# Nanobody mutations at the surface of a Nitrosopumilus response regulator receiver protein

The target was a response regulator receiver protein from Nitrosopumilus, possibly a single domain of it. The site comprised its N-terminal segment, several loops with adjoining helices and strands, and its C-terminal end.

Target sequence: MGLTVQTCIIVDDDVQITELFSELMSLQGLTVLATGHNGLDAIKLYEKHNPDVVFLDVEMPKLNGIQALKEIKEIDSSANVVIVTGSTSGDIEKQLKENGVTEIVYKPFDIKKIGKIIESLNDTVSIYQ

Starting binder, a 121-residue nanobody (VHH): QVQLVESGGGVVQPGRSLRLSCAASGFIFRRYVMGWYRQAPGKQRELVASIVGFKGRTYYADSVKGRFTISRDNSKNTMYLQMNSLKPEDTAVYYCAKGTRYGFRIIFDVWGQGTQVTVSS

Predicted structure:
Amino acid sequence: MGLTVQTCIIVDDDVQITELFSELMSLQGLTVLATGHNGLDAIKLYEKHNPDVVFLDVEMPKLNGIQALKEIKEIDSSANVVIVTGSTSGDIEKQLKENGVTEIVYKPFDIKKIGKIIESLNDTVSIYQ
Amino acid sequence: QVQLVESGGGVVQPGRSLRLSCAASGFIFRRYVMGWYRQAPGKQRELVASIVGFKGRTYYADSVKGRFTISRDNSKNTMYLQMNSLKPEDTAVYYCAKGTRYGFRIIFDVWGQGTQVTVSS
């Protein structure tokens, strides 16, 4: 038995992206608690809403998505942060993995992959070292 | 140094209650997944309950649901397991553990030494 994902926040500097993604997440059965447009928004909204998952763009003004991921994990090491990006740099992927990203999704969106990610978040989580 | 110290174990009769405590030091408690595991003689260690995330969402194994309650006091860096209606099958060494999410998995990387709970039949 595992944790059930029901809520999210969506952070991307493009308003059209946040609106489209919000509609897609609602169709997947998630409640979109808030949207934001920069990395500082991501941190503030995470603290305020405590969402089950954060969908976060990498390239944003003020604070980029890599730094926002790092700061969110400092608040909550269990945070589910899914990066949604157009970038394909291997260095960026390495930094995201080192900072504990849950998964990376590349734009344009693949709705089937997003559904699988949500299912994976609902699976029983049991890790032992 | 990161440390976890369990207390509150003992020998009790079936149907009675115990409250376990896990005192944490060396880290900011609410930032991590905290869990209670148990290991009975000859069996594999199993997750009993966990408290997850900034809001403290809880998970319980089916075998203890409705009888056990996990809680935490972030100001005291302490987690608790209230164990009601104890049964002989609850006999085990109980461990608290600290975990972090990596990808889709939670990894428990710091463990206490354990406290014995014995429910006499």

All structures and binding outcomes described here were computed, and none was measured. Residues are numbered sequentially along each chain, without an antibody numbering scheme. Each variant carried one binder mutation and was compared with its parent, the best design up to that point.

## The target loop around S77

The first mutation, G99→R, replaced a CDR3 glycine whose backbone hydrogen-bonded to target S77. It was predicted to be very harmful, and the starting design remained the parent. No reliable binding geometry emerged, but a plausible explanation is that a position so close to the target loop had little room for a long, charged side chain.

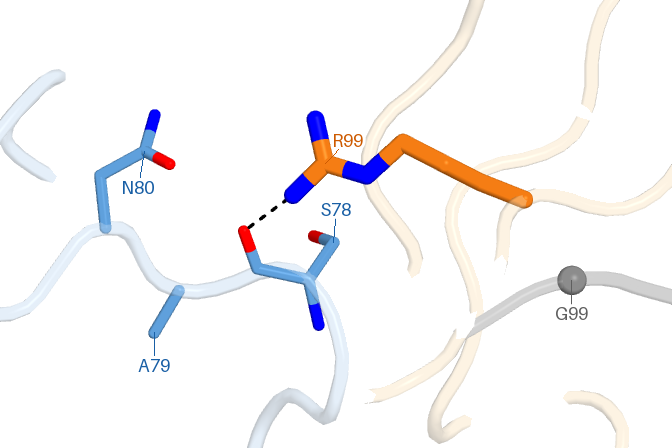
G99→R is shown with target S78, A79 and N80, with the old side chain in gray, the new one in orange and target residues in blue. Only one of the repeated predictions is pictured each time, with dashes for its possible hydrogen bonds; only those that persist from model to model count as bonds in the text.

T100→Q altered the next CDR3 residue, a threonine resting against target S77. The mutation was predicted to be helpful, and this variant became the parent. Glutamine only grazed S77, while binder R31 and V33 lost their packing on target I75 and S78, respectively, and binder R57 lost a hydrogen bond to the backbone of target T4. These contacts did not explain the gain, though removing a β-branched side chain may have eased the conformation of CDR3.

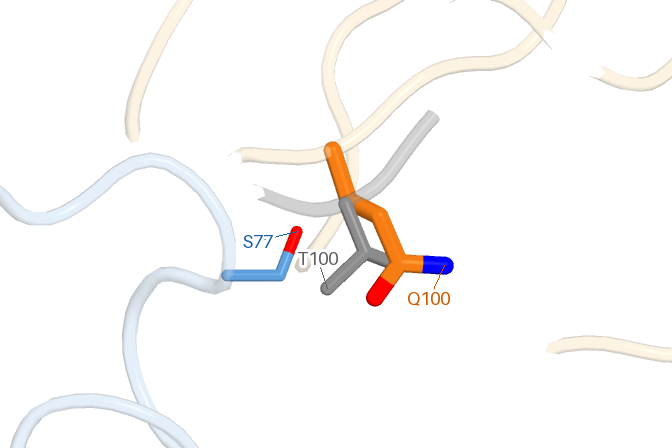
T100→Q is shown beside target S77.

In CDR1, Y32→T replaced a tyrosine that also lay against target S77. The predicted effect was harmful. The variant could not be placed on the target with confidence, perhaps because threonine was too short to cover S77 or support CDR1 as the ring had.

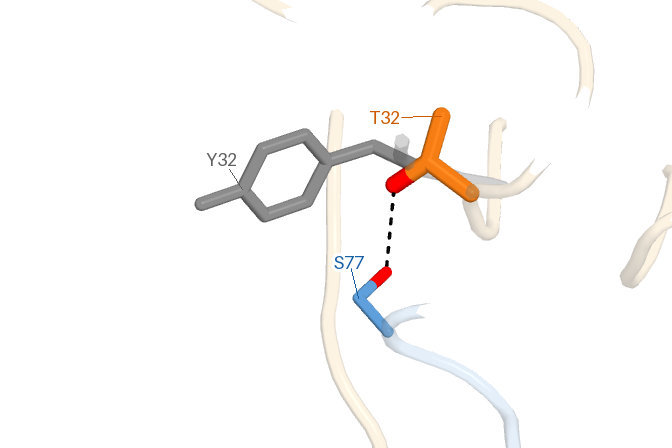
Y32→T is shown next to target S77.

## CDR3 contacts from the S77 loop to the target's C terminus

F104→D changed a phenylalanine that packed against target T102, E103, I117, S120 and L121. It was predicted to be severely harmful, and no dependable complex was obtained. Aspartate would remove a broad nonpolar surface and put a negative charge near target E103 and the hydrophobic I117 and L121, probably a poor match on both counts.

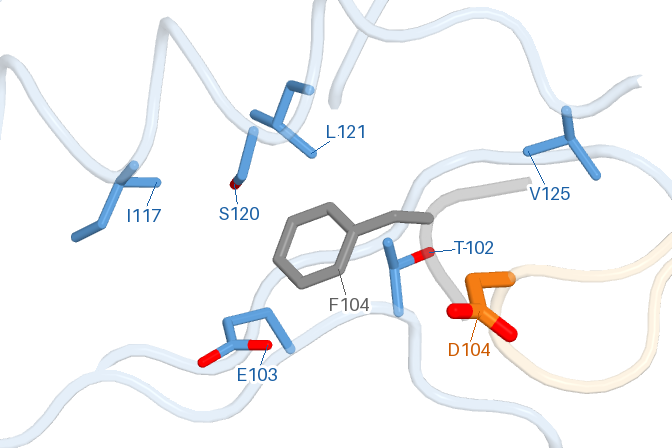
F104→D is shown among target T102, E103, I117, S120, L121 and V125.

F108→V shortened a side chain that made only glancing contact with target S126 and Y128. This variant was predicted to be harmful. Valine formed a main-chain hydrogen bond with the Y128 backbone. Elsewhere, binder K55 gained a hydrogen bond to the backbone of target N50 and a salt bridge with target D52, and binder R57 replaced binder Y59 against target L3. The added bonds left the decline unexplained, although the lost ring may have helped support CDR3.

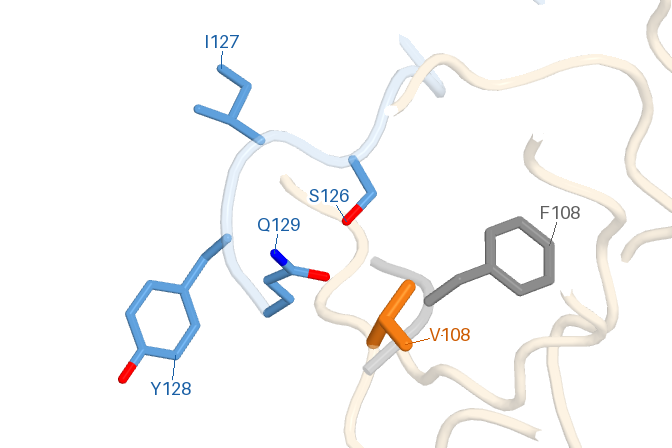
F108→V is shown with target S126, I127, Y128 and Q129.

R101→E reversed the charge of an arginine that packed against target S78 and N80 and hydrogen-bonded to N80 and the S78 backbone. Its main chain also paired with that of target S77. The reversal was predicted to be very harmful and left the binding geometry uncertain. Glutamate is shorter, and its side chain cannot donate hydrogen bonds, so it probably could not sustain this network.

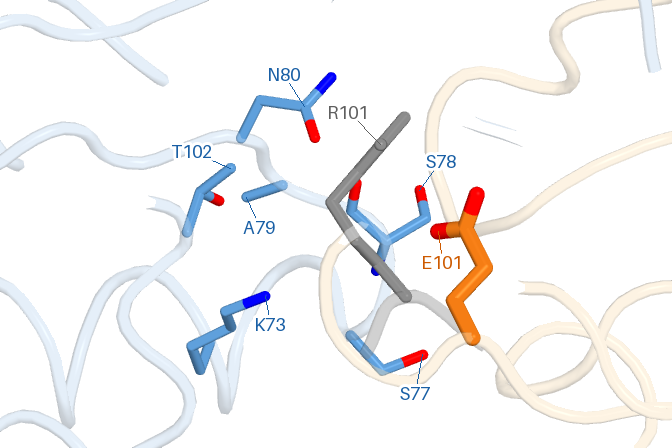
R101→E is shown with target K73, S77, S78, A79, N80 and T102.

Binder I106 only brushed target T124, V125 and S126 in the parent. The mutation I106→N was predicted to be strongly harmful, and the variant had no reliable placement. Such light contacts did not account for so large an effect. The nonpolar isoleucine may have helped hold CDR3 in shape beside the target's C-terminal end, a role that a polar amide would fill poorly.

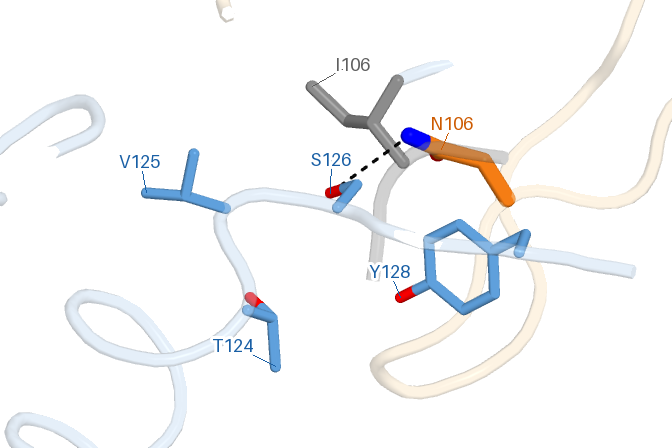
I106→N is shown near target T124, V125, S126 and Y128.

R101→L put a nonpolar residue in place of the arginine bonded to target S77, S78 and N80. The prediction was that this would be very harmful, and no trustworthy complex resulted. Because leucine is neutral, the result suggested that the problem with glutamate went beyond its negative charge to the loss of arginine's reach and hydrogen-bond donors.

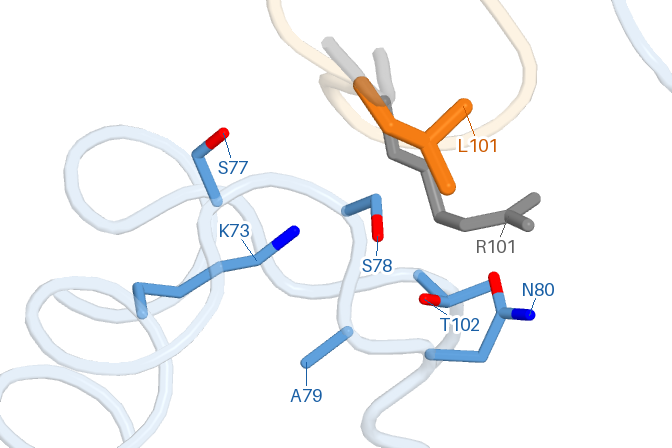
R101→L is shown alongside target K73, S77, S78, A79, N80 and T102.

F104→Y added a hydroxyl to the ring lying on target T102, E103, I117, S120 and L121. Predicted to be helpful, it joined Q100 in the new parent. The binder shifted on the target, and the tyrosine packed only against T102 in this model. Binder R31 and V33 regained their packing on target I75 and S78, binder framework residue L47 met target Y128, and binder Y59 lost contact with target M1. Tyrosine may have suited the partly polar patch while preserving aromatic bulk, although the benefit could also have come from the overall shift.

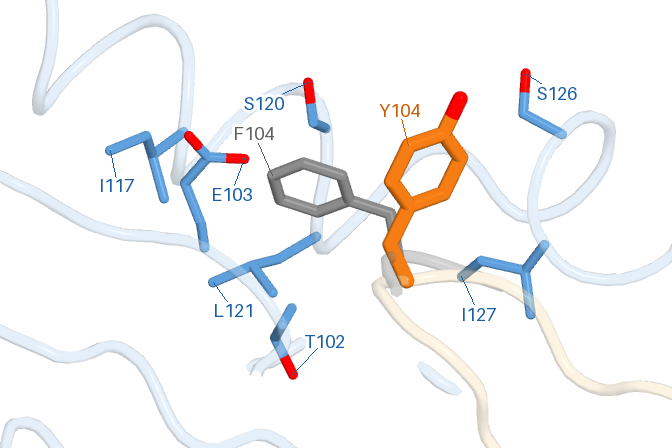
F104→Y is shown with target T102, E103, I117, S120, L121, S126 and I127.

In this parent, R105→N replaced an arginine that skimmed target S126, I127 and Q129. Its effect was predicted to be harmful. Asparagine made similarly faint contact with target V125 and I127. Binder Y59 returned to target M1, while binder R57 lost a hydrogen bond to the backbone of target G2. The local contacts offered no clear cause, but arginine's length or charge may have been useful near the end of the target chain.

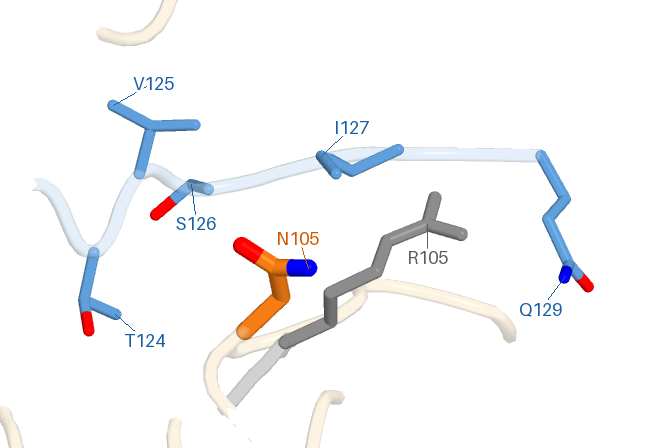
R105→N is shown beside target T124, V125, S126, I127 and Q129.

## The CDR2 face

Y59→W enlarged an aromatic residue that sat against target L3, T124 and Y128. The exchange was predicted to be harmless but brought no advantage, so the parent kept tyrosine. Tryptophan touched the same target residues, suggesting that either ring could supply the packing surface needed here.

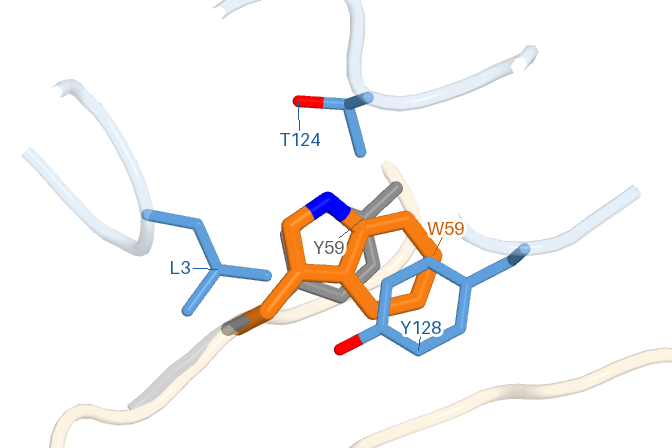
Y59→W is shown with target L3, T124 and Y128.

F54→T replaced a phenylalanine that packed against target N50, I75 and D76 and hydrogen-bonded through its backbone to D76. This mutation was predicted to be harmful. Threonine scarcely reached N50 and D76, and the losses extended along CDR2: binder V52 left target L3, and binder G53 and R57 lost hydrogen bonds to target S78 and G2, respectively. A small, polar side chain probably provided too little nonpolar bulk to seat the loop.

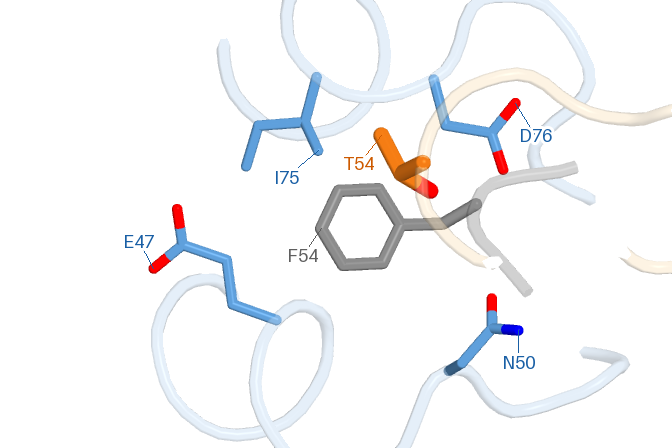
F54→T is shown among target E47, N50, I75 and D76.

## The central loop and its flanking surfaces

R101→D substituted aspartate for the CDR3 arginine, which in this parent engaged target S77, S78 and N80 and also made a backbone hydrogen bond to target K73. It was predicted to be severely harmful, with no well-defined binding mode. Like glutamate and leucine, aspartate lacks a long, positive, hydrogen-donating side chain, which was the simplest explanation for their shared outcome.

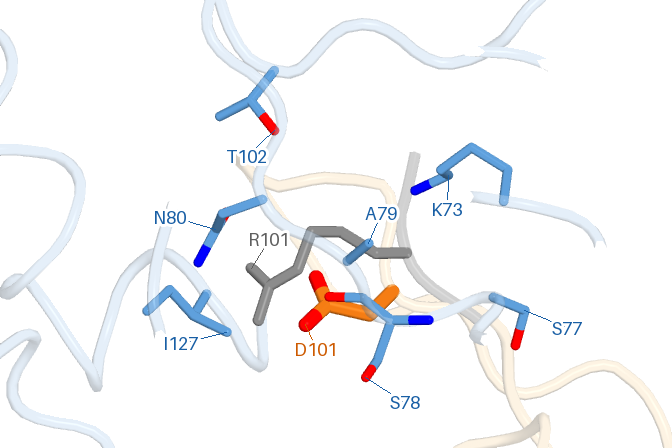
R101→D is overlaid on the parent's pose, with target K73, S77, S78, A79, N80, T102 and I127.

Y32→S exchanged the CDR1 tyrosine resting on target S77 for serine. The computed effect was very harmful. Serine hardly contacted S77. The neighbouring binder residue R31 gained packing on target D76 but lost its hydrogen bonds to target S77 and the E74 backbone. Together with the threonine variant, this suggested that the large ring both covered S77 and helped position R31.

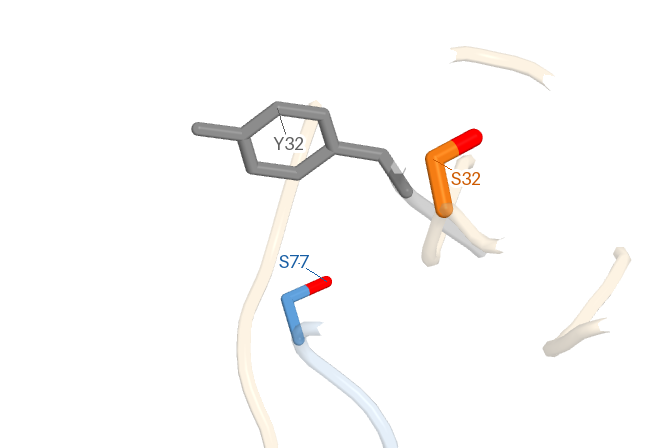
Y32→S is shown beside target S77.

F108→W enlarged a CDR3 ring that, in this parent, packed against target Y128. The larger ring was predicted to be harmful. Tryptophan still lay against Y128, so the contacts did not reveal why. Since valine had also been unfavorable, the position may have preferred the particular size and shape of phenylalanine.

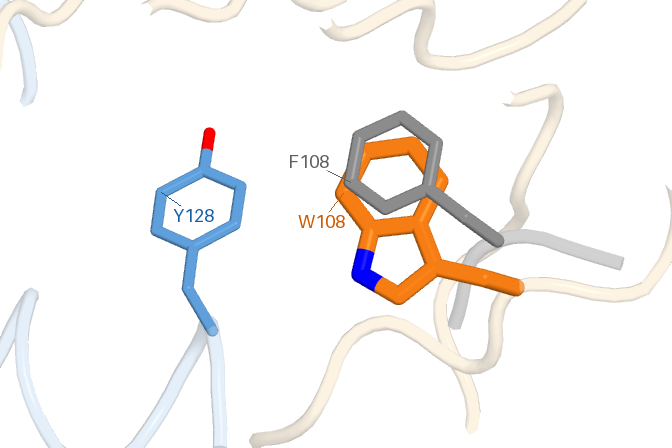
F108→W is shown next to target Y128.

F54→L placed an aliphatic side chain at the CDR2 position where phenylalanine contacted target N50, I75 and D76. It was predicted to be helpful and was retained. Leucine preserved that packing and the backbone hydrogen bond to D76, and it also reached target Y46. The contrast with threonine suggested that this site needed a sizeable nonpolar group, and that leucine's branched shape fitted it better than a flat ring.

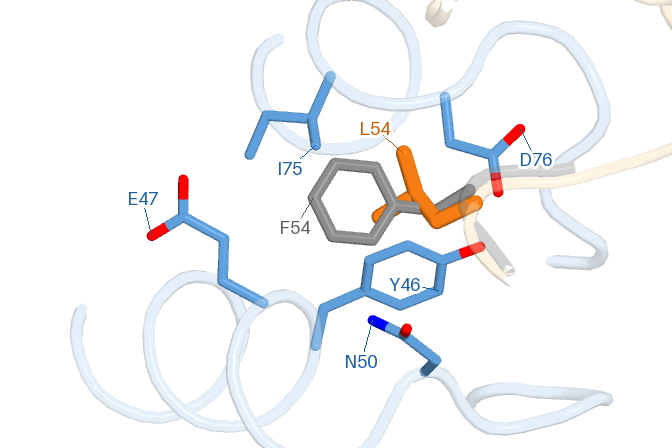
F54→L is shown with target Y46, E47, N50, I75 and D76.

## The complete interface

The best design combined F54→L + T100→Q + F104→Y. It was predicted to bind far better than the starting design, and its interface was modelled with confidence.

Final sequence: QVQLVESGGGVVQPGRSLRLSCAASGFIFRRYVMGWYRQAPGKQRELVASIVGLKGRTYYADSVKGRFTISRDNSKNTMYLQMNSLKPEDTAVYYCAKGQRYGYRIIFDVWGQGTQVTVSS

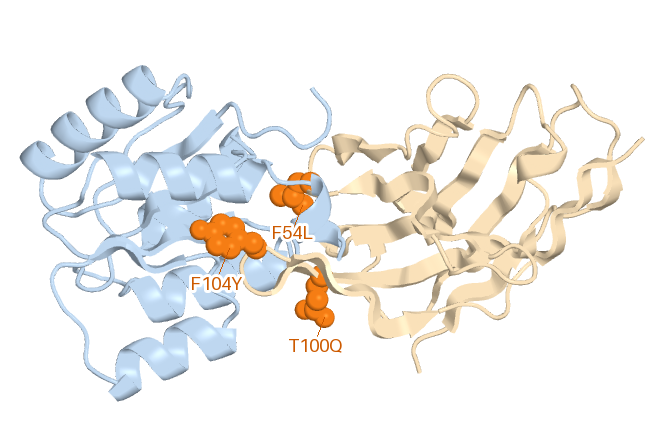
The whole final complex is shown with the target in pale blue, the binder in pale orange and the side chains that differ from the start as orange spheres.

The predictions favored a binder that surrounded the target's S77 loop with hydrogen bonds and close packing. Binder position 101 called for arginine, which bonded to target S78 and N80, and position 32 called for a large ring beside S77. Glutamine was preferred to threonine at binder position 100, for reasons that remained unclear. Binder R31 also bonded to this region, and binder K55 and R57 formed salt bridges with target D52, but none of these three was varied.

Around that polar centre, the predictions favored nonpolar or aromatic side chains of suitable shape. Leucine was best among the residues tried at binder position 54, against target Y46 and I75. Tyrosine was best at binder position 104, where in the final model it hydrogen-bonded to target E103 and packed on T102, E103, S120 and L121. Along the target's C-terminal end, the favored binder residues were R105, I106 and F108, with either tyrosine or tryptophan at position 59.

The binder changes most strongly disfavored were arginine in place of G99, an acidic residue or leucine at 101, aspartate at 104, asparagine at 106 and serine at 32. Threonine at 32 or 54, asparagine at 105, and valine or tryptophan at 108 were also predicted to weaken binding. Light contact with the target was not a safe sign that a binder residue could be replaced.